A nanobody against a DUF1934 domain-containing protein

A tyrosine on a β-strand, among leucine and methionine side chains, distinguished the site addressed on this target, a DUF1934 domain-containing protein from Bacillota. All structures and binding outcomes described here were predicted by a model, and none was measured experimentally.

Target sequence: MKEDVSVRVCGVQRCPGAEEDVSELVCEGVFKHTADGWLLAYEEPSEAGTVKTLLRFADSRVTLTRRGAVRSEMTFAAGECHTIFYELPLGRLTMELHTDSVCASFDGACGTLELCYRLTVRDETVSENRLAVTLAPR

Starting nanobody: QVQLVESGGGLVQAGGSLRLSCAASGSVDGIRVMGWYRQAPGKERELVAAIFNDLGLKYYADSVKGRFTISRDNAKNTVYLQMNSLKPEDTAVYYCAAKDRETKQWYWGQGTQVTVSS

Predicted structure:
């Protein structure tokens, strides 16, 4: 059953030599349990156009997909490393995403997801990150 | 078509600070990735810093880590580059880049000169 939810997304990023960078998004979304996990979809309007985000939990993995004005896909699984690519004007930037932990606790459409992960380029840490997603029924 | 306006460059003494701005307008796909590049005389243009709208991720070139900070104003399609502890080696024309949604090509601004005197 689909549930309308209030979504709070809080990101914390630390780059070497810099203070923590904290960001927050509050929006509305749709949450659905599936046979092997759950889905969360939400939209953020922006001046560049709508960005649609889908978080999928299945098989102890979280996949975060963004479409619209922004396009990306990231996979999070504790203890795993996944390659991500960004196409830039002067070439492709390749990063390795190292997932430290995936913690989720949901009771119906109410709950939290926390992802802790590091990004590296050529084996050098670029950032340490925490993403926290909080849902509540609307 | 994409329009990019850089500002904030200038002449500064070593150890000083400058803040660059890049305002993007028109059909801009920059909410996902916007970045600062620089080109010193006789050198190739290089990536300085990028901010990915994807989870707020940031990347910095080794030469600027700990001294430069990239940020964005989510409401305005504007990115900033705070440059602290400037060195003569940072002297360059600084450019930002953004993607045109209609042509799906990357476009550059005209650049802003940063000159760091010793």
């Amino acid at each position: 059953m689909k549930e309308d939810v209030s979504v709070r997304v809080c990101g914390v990023q630390r780059c070497p030599g810099a203070e923590e960078d904290v960001s927050e998004l509050v929006c509305e979304g749709v949450f659905k349990h599936t046979a092997d996990g759950w889905l969360l979809a939400y939209e953020e309007p922006s001046e560049a156009g709508t960005v649609k985000t889908l978080l999928r939990f299945a098989d102890s993995r979280v996949t975060l997909t963004r479409r619209g004005a922004v396009r990306s896909e990231m996979t999070f699984a504790a203890g795993e490393c996944h390659t991500i690519f960004y196409e830039l004007p002067l070439g492709r930037l390749t990063m390795e995403l190292h997932t430290d932990s995936v913690c989720a606790s949901f009771d119906g459409a109410c709950g939290t997801l926390e992802l802790c992960y590091r990004l590296t380029v050529r084996d050098e840490t670029v950032s340490e990150n925490r993403l926290a997603v909080t849902l509540a029924p609307r | 078509q994409v329009q990019l306006v850089e500002s904030g460059g200038g002449l500064v003494q070593a150890g000083g600070s400058l803040r660059l701005s890049c305002a993007a307008s028109g059909s801009v796909d920059g909410i996902r990735v916007m970045g600062w590049y620089r080109q010193a005389p006789g050198k190739e243009r290089e990536l300085v810093a990028a901010i990915f709208n994807d989870l707020g991720l940031k990347y910095y070139a080794d030469s600027v880590k700990g001294r430069f900070t990239i940020s964005r104003d989510n409401a305005k399609n504007t990115v900033y580059l705070q440059m602290n502890s400037l060195k003569p080696e940072d002297t360059a024309v600084y450019y930002c880049a953004a993607k045109d949604r209609e042509t799906k090509q990357w476009y550059w601004g005209q650049g802003t000169q940063v000159t760091v005197s010793s």

Residues were numbered sequentially along each chain, without an antibody numbering scheme. In the starting complex, the nanobody's CDR2 lay across target Met74, Tyr86, Leu93, Met95 and Leu119, while its framework residues Tyr37, Arg45 and Trp108 met the target loop bearing Pro89 and Leu90. Every substitution was made in the nanobody, on the best sequence so far, termed the working design.

The first design combined Asp29→Ala + Arg32→Leu in CDR1 with Asn53→Gln + Lys58→Pro in CDR2. Asp29 had no stable partner, and Arg32 grazed target Tyr86. The backbones of Asn53 and Lys58 hydrogen-bonded to target Arg66 and Gln13, respectively, and Lys58 formed a salt bridge with target Asp21. By the model, this design was far less likely to bind. It could not be placed reliably on the target. Proline, lacking both a charge and an amide hydrogen, may have disrupted the CDR2 strand, although its effect was not isolated.

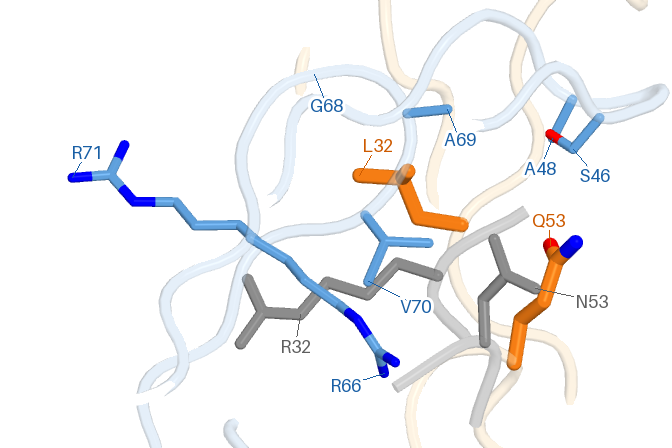
Arg32→Leu and Asn53→Gln near target Arg66 and Gly68 to Arg71, with old side chains in gray, new ones in orange and target residues in blue. Dashes in these pictures mark polar contacts in a single prediction; some don't hold up in repeat predictions, and the text doesn't count them.

Arg101→Leu replaced a CDR3 arginine that only brushed target Ala69. The substitution was expected to reduce affinity. Leucine found no lasting contact, although nanobody Arg32 now packed against target Ala69 and bonded to its backbone. In this setting, the hydrophobic side chain apparently gained no burial.

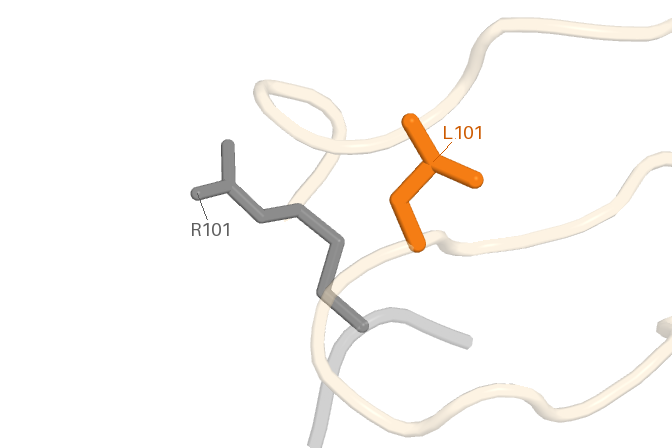
Arg101→Leu, with the old nanobody superposed on the new pose and no target residue near enough to draw.

In Asp29→Ala + Gly56→Asn + Lys99→Gln, only the CDR2 glycine had previously reached the target, lightly touching its Gln13. The model judged this combination more likely to bind, and it became the working design. The Asn56 backbone hydrogen-bonded to target Gln13, while Ala29 and Gln99 skimmed target Ala48 and Glu87. Nanobody Val33 and Leu55 gained packing on target Tyr86, though Tyr59 left target Leu93 and Met95. Closer seating around Tyr86 may have helped, but no single substitution could be credited.

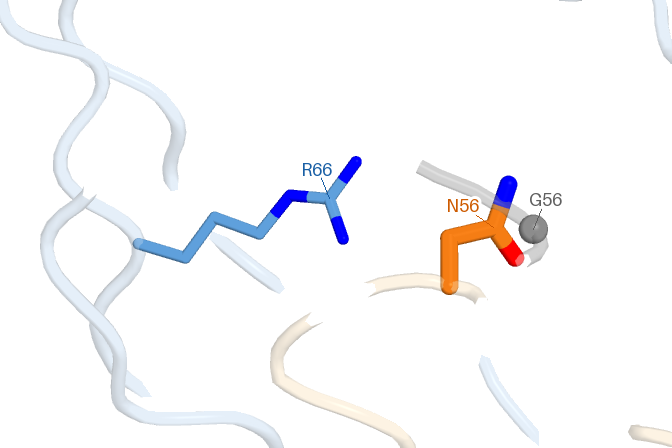
Gly56→Asn beside target Arg66.

The next design carried Val33→Leu + Leu55→His + Gln99→Ile + Arg101→Gln. Val33 had rested on target Tyr86, Leu55 on target Met74, Ile84, Tyr86, Met95 and Leu119, and Gln99 marginally on target Glu87. Arg101 had bonded to the target backbone at Gly68 and Ala69 and lain against the like-charged Arg71. Predicted affinity fell. Leu33 and Ile99 made no stable contact, His55 moved to target Leu131, and Gln101 kept the bond to Ala69. The more polar histidine plausibly suited the hydrophobic patch poorly, though the other substitutions may have contributed.

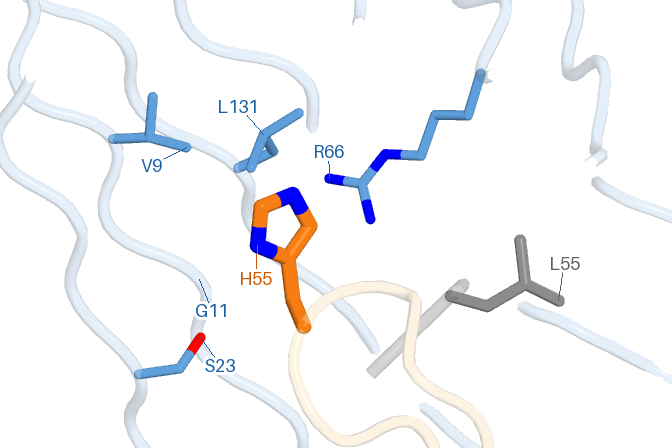
Leu55→His near target Ser23, Arg66 and Leu131, with the old nanobody superposed on the new pose.

Phe52→Trp + Leu57→Tyr + Arg101→Ile altered the same arginine and enlarged two CDR2 residues. Phe52 had contacted target Tyr86, Leu88, Leu93 and Met95, and Leu57 target Met95 and Leu119. Binding became much less likely in the model, which yielded no dependable arrangement of the complex. The larger rings may have crowded the patch, but there were no reliable contacts to confirm this.

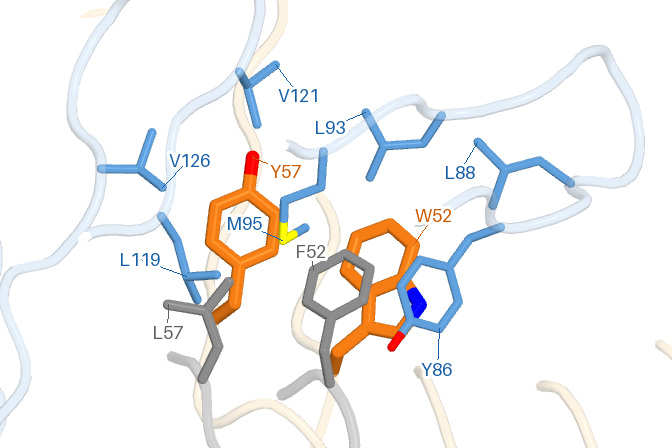
Leu57→Tyr and Phe52→Trp among target Tyr86, Leu93, Met95 and Leu119.

Val33→Thr + Phe52→Ile + Arg101→Met + Glu102→Gln changed two neighbours of target Tyr86 and two CDR3 residues, of which Glu102 had formed a salt bridge with target Arg71. Expected affinity was essentially unchanged, and the working design stood. The nanobody shifted, with Thr33 hydrogen-bonding to Tyr86, Ile52 packing against it and Met101 meeting target Ala69. The salt bridge disappeared, perhaps offset by new contacts between nanobody Asp54 and target Arg71.

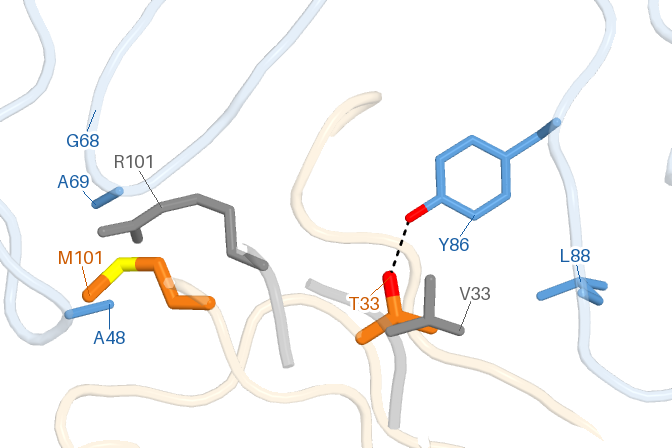
Arg101→Met and Val33→Thr near target Ala69, Tyr86 and Leu88, with the old nanobody superposed on the new pose.

Phe52→Leu alone removed the ring that spanned target Tyr86, Leu88, Leu93 and Met95. By the model, the design was about as likely to bind as before, and it was not adopted. Leu52 retained only Tyr86, while nanobody Val33 picked up Leu88. An aromatic ring therefore seemed dispensable here, possibly because a neighbour covered part of the vacated surface.

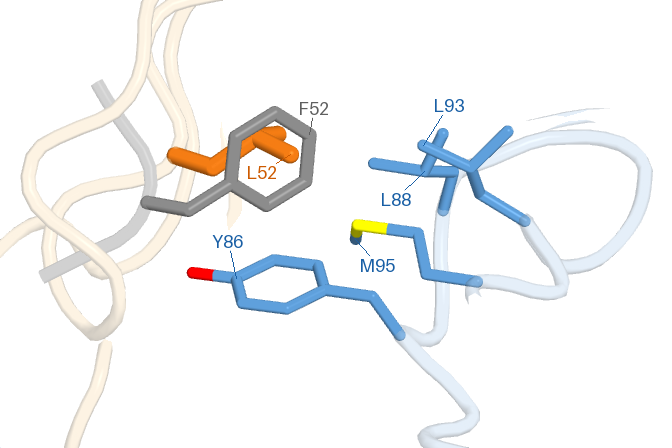
Phe52→Leu facing target Tyr86, Leu88, Leu93 and Met95.

Val33→Ile added a carbon to a CDR1 side chain lying against target Tyr86. It was expected to enhance affinity and was carried forward. Ile33 kept that contact, and nanobody Tyr59 gained target Val121, although Arg32 lost its bond to the backbone of target Phe85. Isoleucine probably filled the space more fully while preserving valine's β-branched shape, which the earlier leucine had lacked.

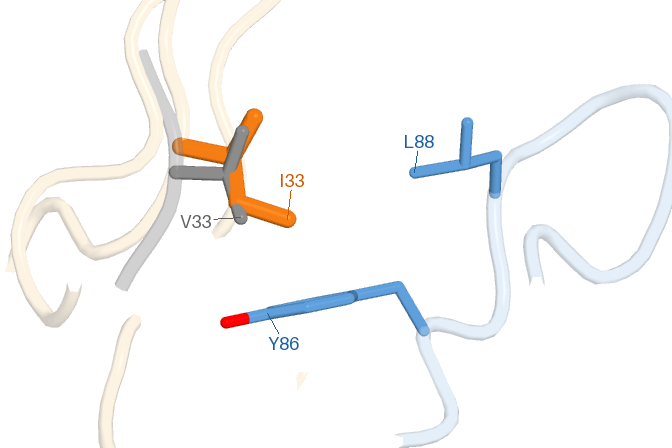
Val33→Ile beside target Tyr86 and Leu88.

Phe52→Tyr + Leu55→Tyr + Glu102→Asp followed. Phe52 had touched target Tyr86, Leu88 and Leu93, Leu55 had touched target Met74, Tyr86, Met95 and Leu119, and Glu102 had paired with target Arg71. A large loss of affinity was predicted. Tyr52 kept its predecessor's partners, but Tyr55 left Leu119 and reached target Ser72 and Ile84, and the shorter Asp102 scarcely reached Arg71. Nanobody Ile33 also lost Tyr86. Excess bulk at position 55 and the broken salt bridge were both plausible causes.

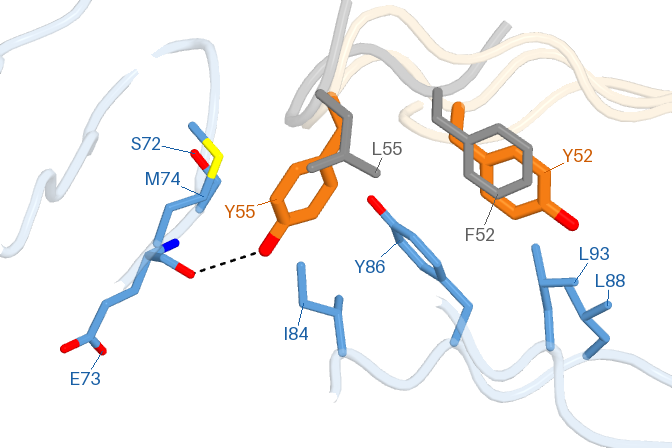
Leu55→Tyr and Phe52→Tyr among target Ser72, Met74, Ile84, Tyr86 and Leu93.

Arg32→Leu exchanged a CDR1 residue that by then lay against target Tyr86. The predicted likelihood of binding hardly moved, so arginine stayed. Leucine packed against the same tyrosine, suggesting that this contact depended on the aliphatic part of the side chain more than on its charge.

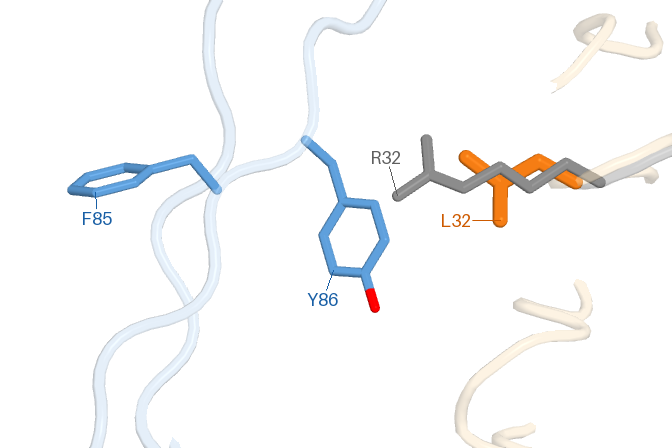
Arg32→Leu beside target Phe85 and Tyr86.

Asn56→Ser shortened the CDR2 residue whose backbone bonded to target Gln13. The model rated this design less likely to bind. Serine preserved the bond, so the contacts did not explain the decline. Asparagine may have better supported the local turn, since it adopts backbone angles unfavourable to most residues other than glycine.

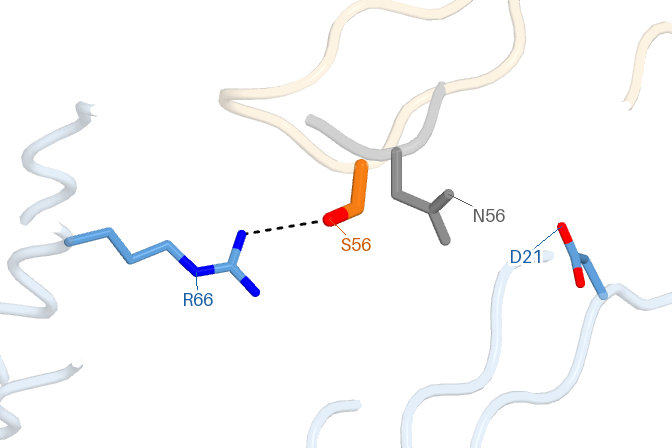
Asn56→Ser near target Asp21 and Arg66.

Ile31→Phe + Arg32→Lys + Met34→Leu + Arg101→Leu involved CDR1 and CDR3. Ile31 and Met34 had no persistent target partners, Arg32 lay on target Tyr86, and Arg101 bonded to the backbone of target Ala69. Together the substitutions were expected to enhance affinity, and all four entered the working design. Lys32 kept Tyr86, Leu101 packed against target Ala69 and Arg71, and nanobody Ile33 gained target Leu88. Phe31 and Leu34 stayed off the target. Because Arg101→Leu alone had earlier been unfavourable, its new packing probably depended on the surrounding sequence, and its share of the gain remained unknown.

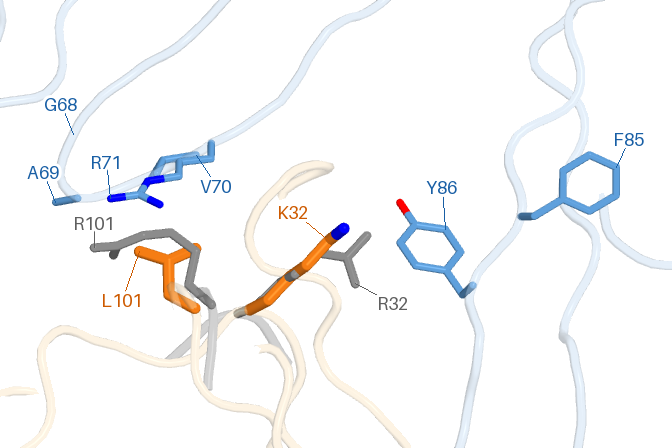
Arg101→Leu and Arg32→Lys with target Ala69, Arg71, Phe85 and Tyr86.

Leu55→Glu placed a carboxylate where leucine had contacted target Tyr86, Met95 and Leu119. The result was far less likely to bind, by the model. Glutamate turned to target Leu64 and Met74 and formed a salt bridge with target Arg66, while nanobody Trp106 lost its bond to the backbone of target Glu87. The ion pair apparently could not repay the lost hydrophobic packing and the cost of partly burying a charge.

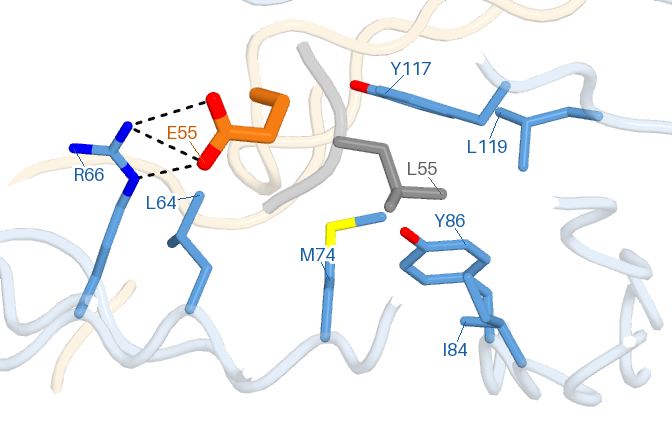
Leu55→Glu among target Leu64, Arg66, Met74, Tyr86 and Leu119.

Of the residues replaced in Val28→Leu + Asn53→Gln + Lys104→Arg, only Asn53 had even a glancing contact, with target Val70. Predicted affinity stayed about level, and the design was set aside. Gln53 still grazed Val70, and Leu28 and Arg104 found no partner. These conservative changes presumably lay too far towards the periphery to matter much.

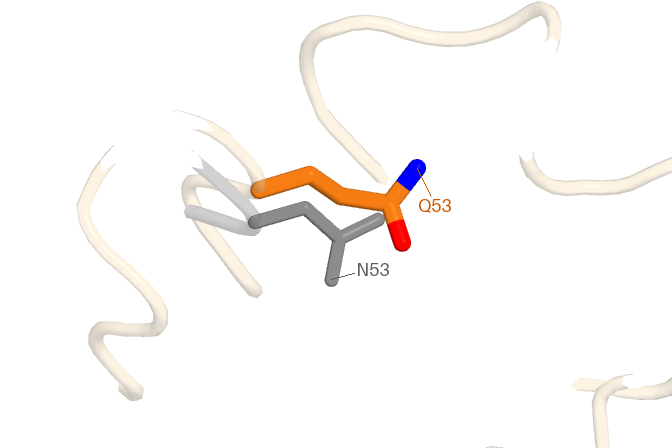
Asn53→Gln, with no target residue near enough to draw.

Asn53→Gln + Leu101→Gln + Lys104→Arg + Gln105→Glu repeated two of those substitutions, replaced the leucine lying on target Ala69 and Arg71, and charged the unengaged position 105. The model found binding neither more nor less likely, leaving the working design in place. Only Gln101 engaged the target, bonding to its backbone at Gly68, Ala69 and Arg71 and packing against Val70 and Arg71. This loop seemed to accept hydrogen bonding in exchange for hydrophobic contact.

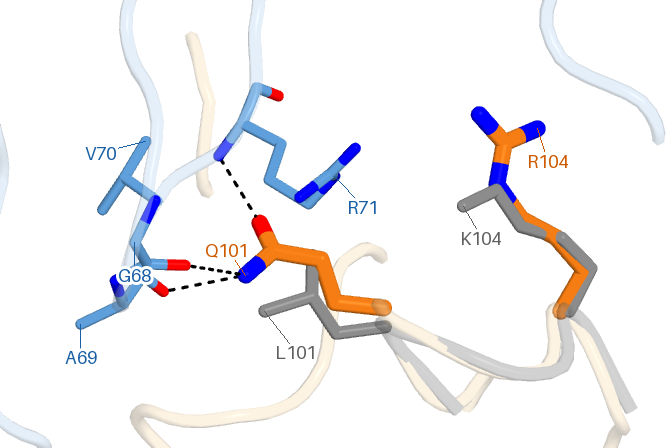
Leu101→Gln and Lys104→Arg, with the target loop from Gly68 to Arg71.

Phe52→Met put a flexible chain in place of the ring contacting target Tyr86 and Leu93. Reduced affinity was predicted. Met52 held only Tyr86, and nanobody Trp106 lost its bond to target Glu87, although Asn56 gained one to target Asp21. Leucine had earlier surrendered Leu93 without penalty, so methionine's flexibility or the changed background may have made the difference.

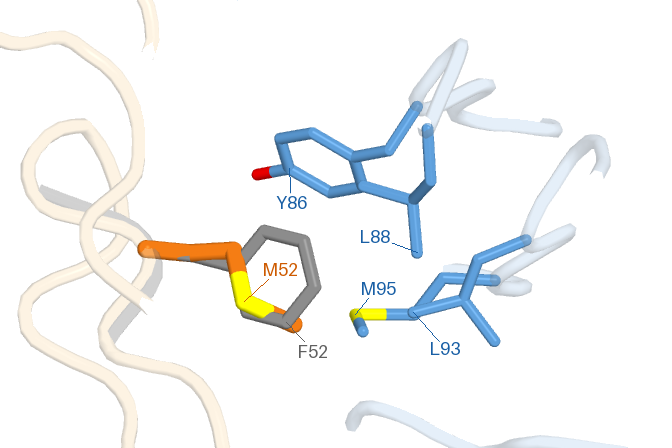
Phe52→Met facing target Tyr86, Leu88, Leu93 and Met95.

The best design overall thus carried Asp29→Ala + Ile31→Phe + Arg32→Lys + Val33→Ile + Met34→Leu + Gly56→Asn + Lys99→Gln + Arg101→Leu. By the model, it was far more likely to bind than the starting nanobody, and its interface was predicted with confidence.

Final nanobody: QVQLVESGGGLVQAGGSLRLSCAASGSVAGFKILGWYRQAPGKERELVAAIFNDLNLKYYADSVKGRFTISRDNAKNTVYLQMNSLKPEDTAVYYCAAQDLETKQWYWGQGTQVTVSS

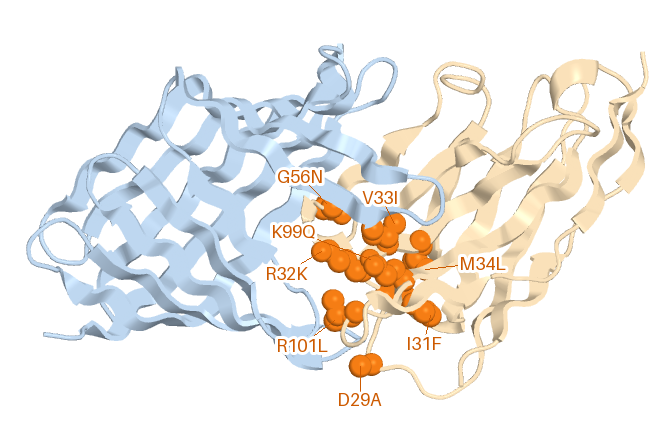
The final complex, with the target in pale blue, the nanobody in pale orange and side chains differing from the start as orange spheres.

Taken together, the predictions favoured a binder that enclosed target Tyr86 and covered the adjacent hydrophobic patch. Nanobody Lys32, Ile33, Phe52, Asp54 and Leu55 surrounded the tyrosine, with Asp54 hydrogen-bonding to it, while Leu57 and Tyr59 extended the cover over target Met95, Val121 and Val126. Single substitutions supported isoleucine over valine at position 33, leucine over glutamate at 55 and asparagine over serine at 56. Position 52 accepted phenylalanine or leucine, and position 32 a side chain with aliphatic length, charged or not.

At the margins, the favoured design met the target loop around Ala69 and Arg71 with Glu102 and with leucine at 101, where glutamine also appeared acceptable. Nanobody Tyr37, Arg45, Trp106 and Trp108 held the target's Pro89 and Leu90 loop, but were never varied. The predictions argued most directly against a negative charge at position 55, even one that gained a salt bridge, and against methionine at 52. Proline at 58 and larger aromatic residues at 52, 55 or 57 also appeared best avoided, although these were examined only in combinations.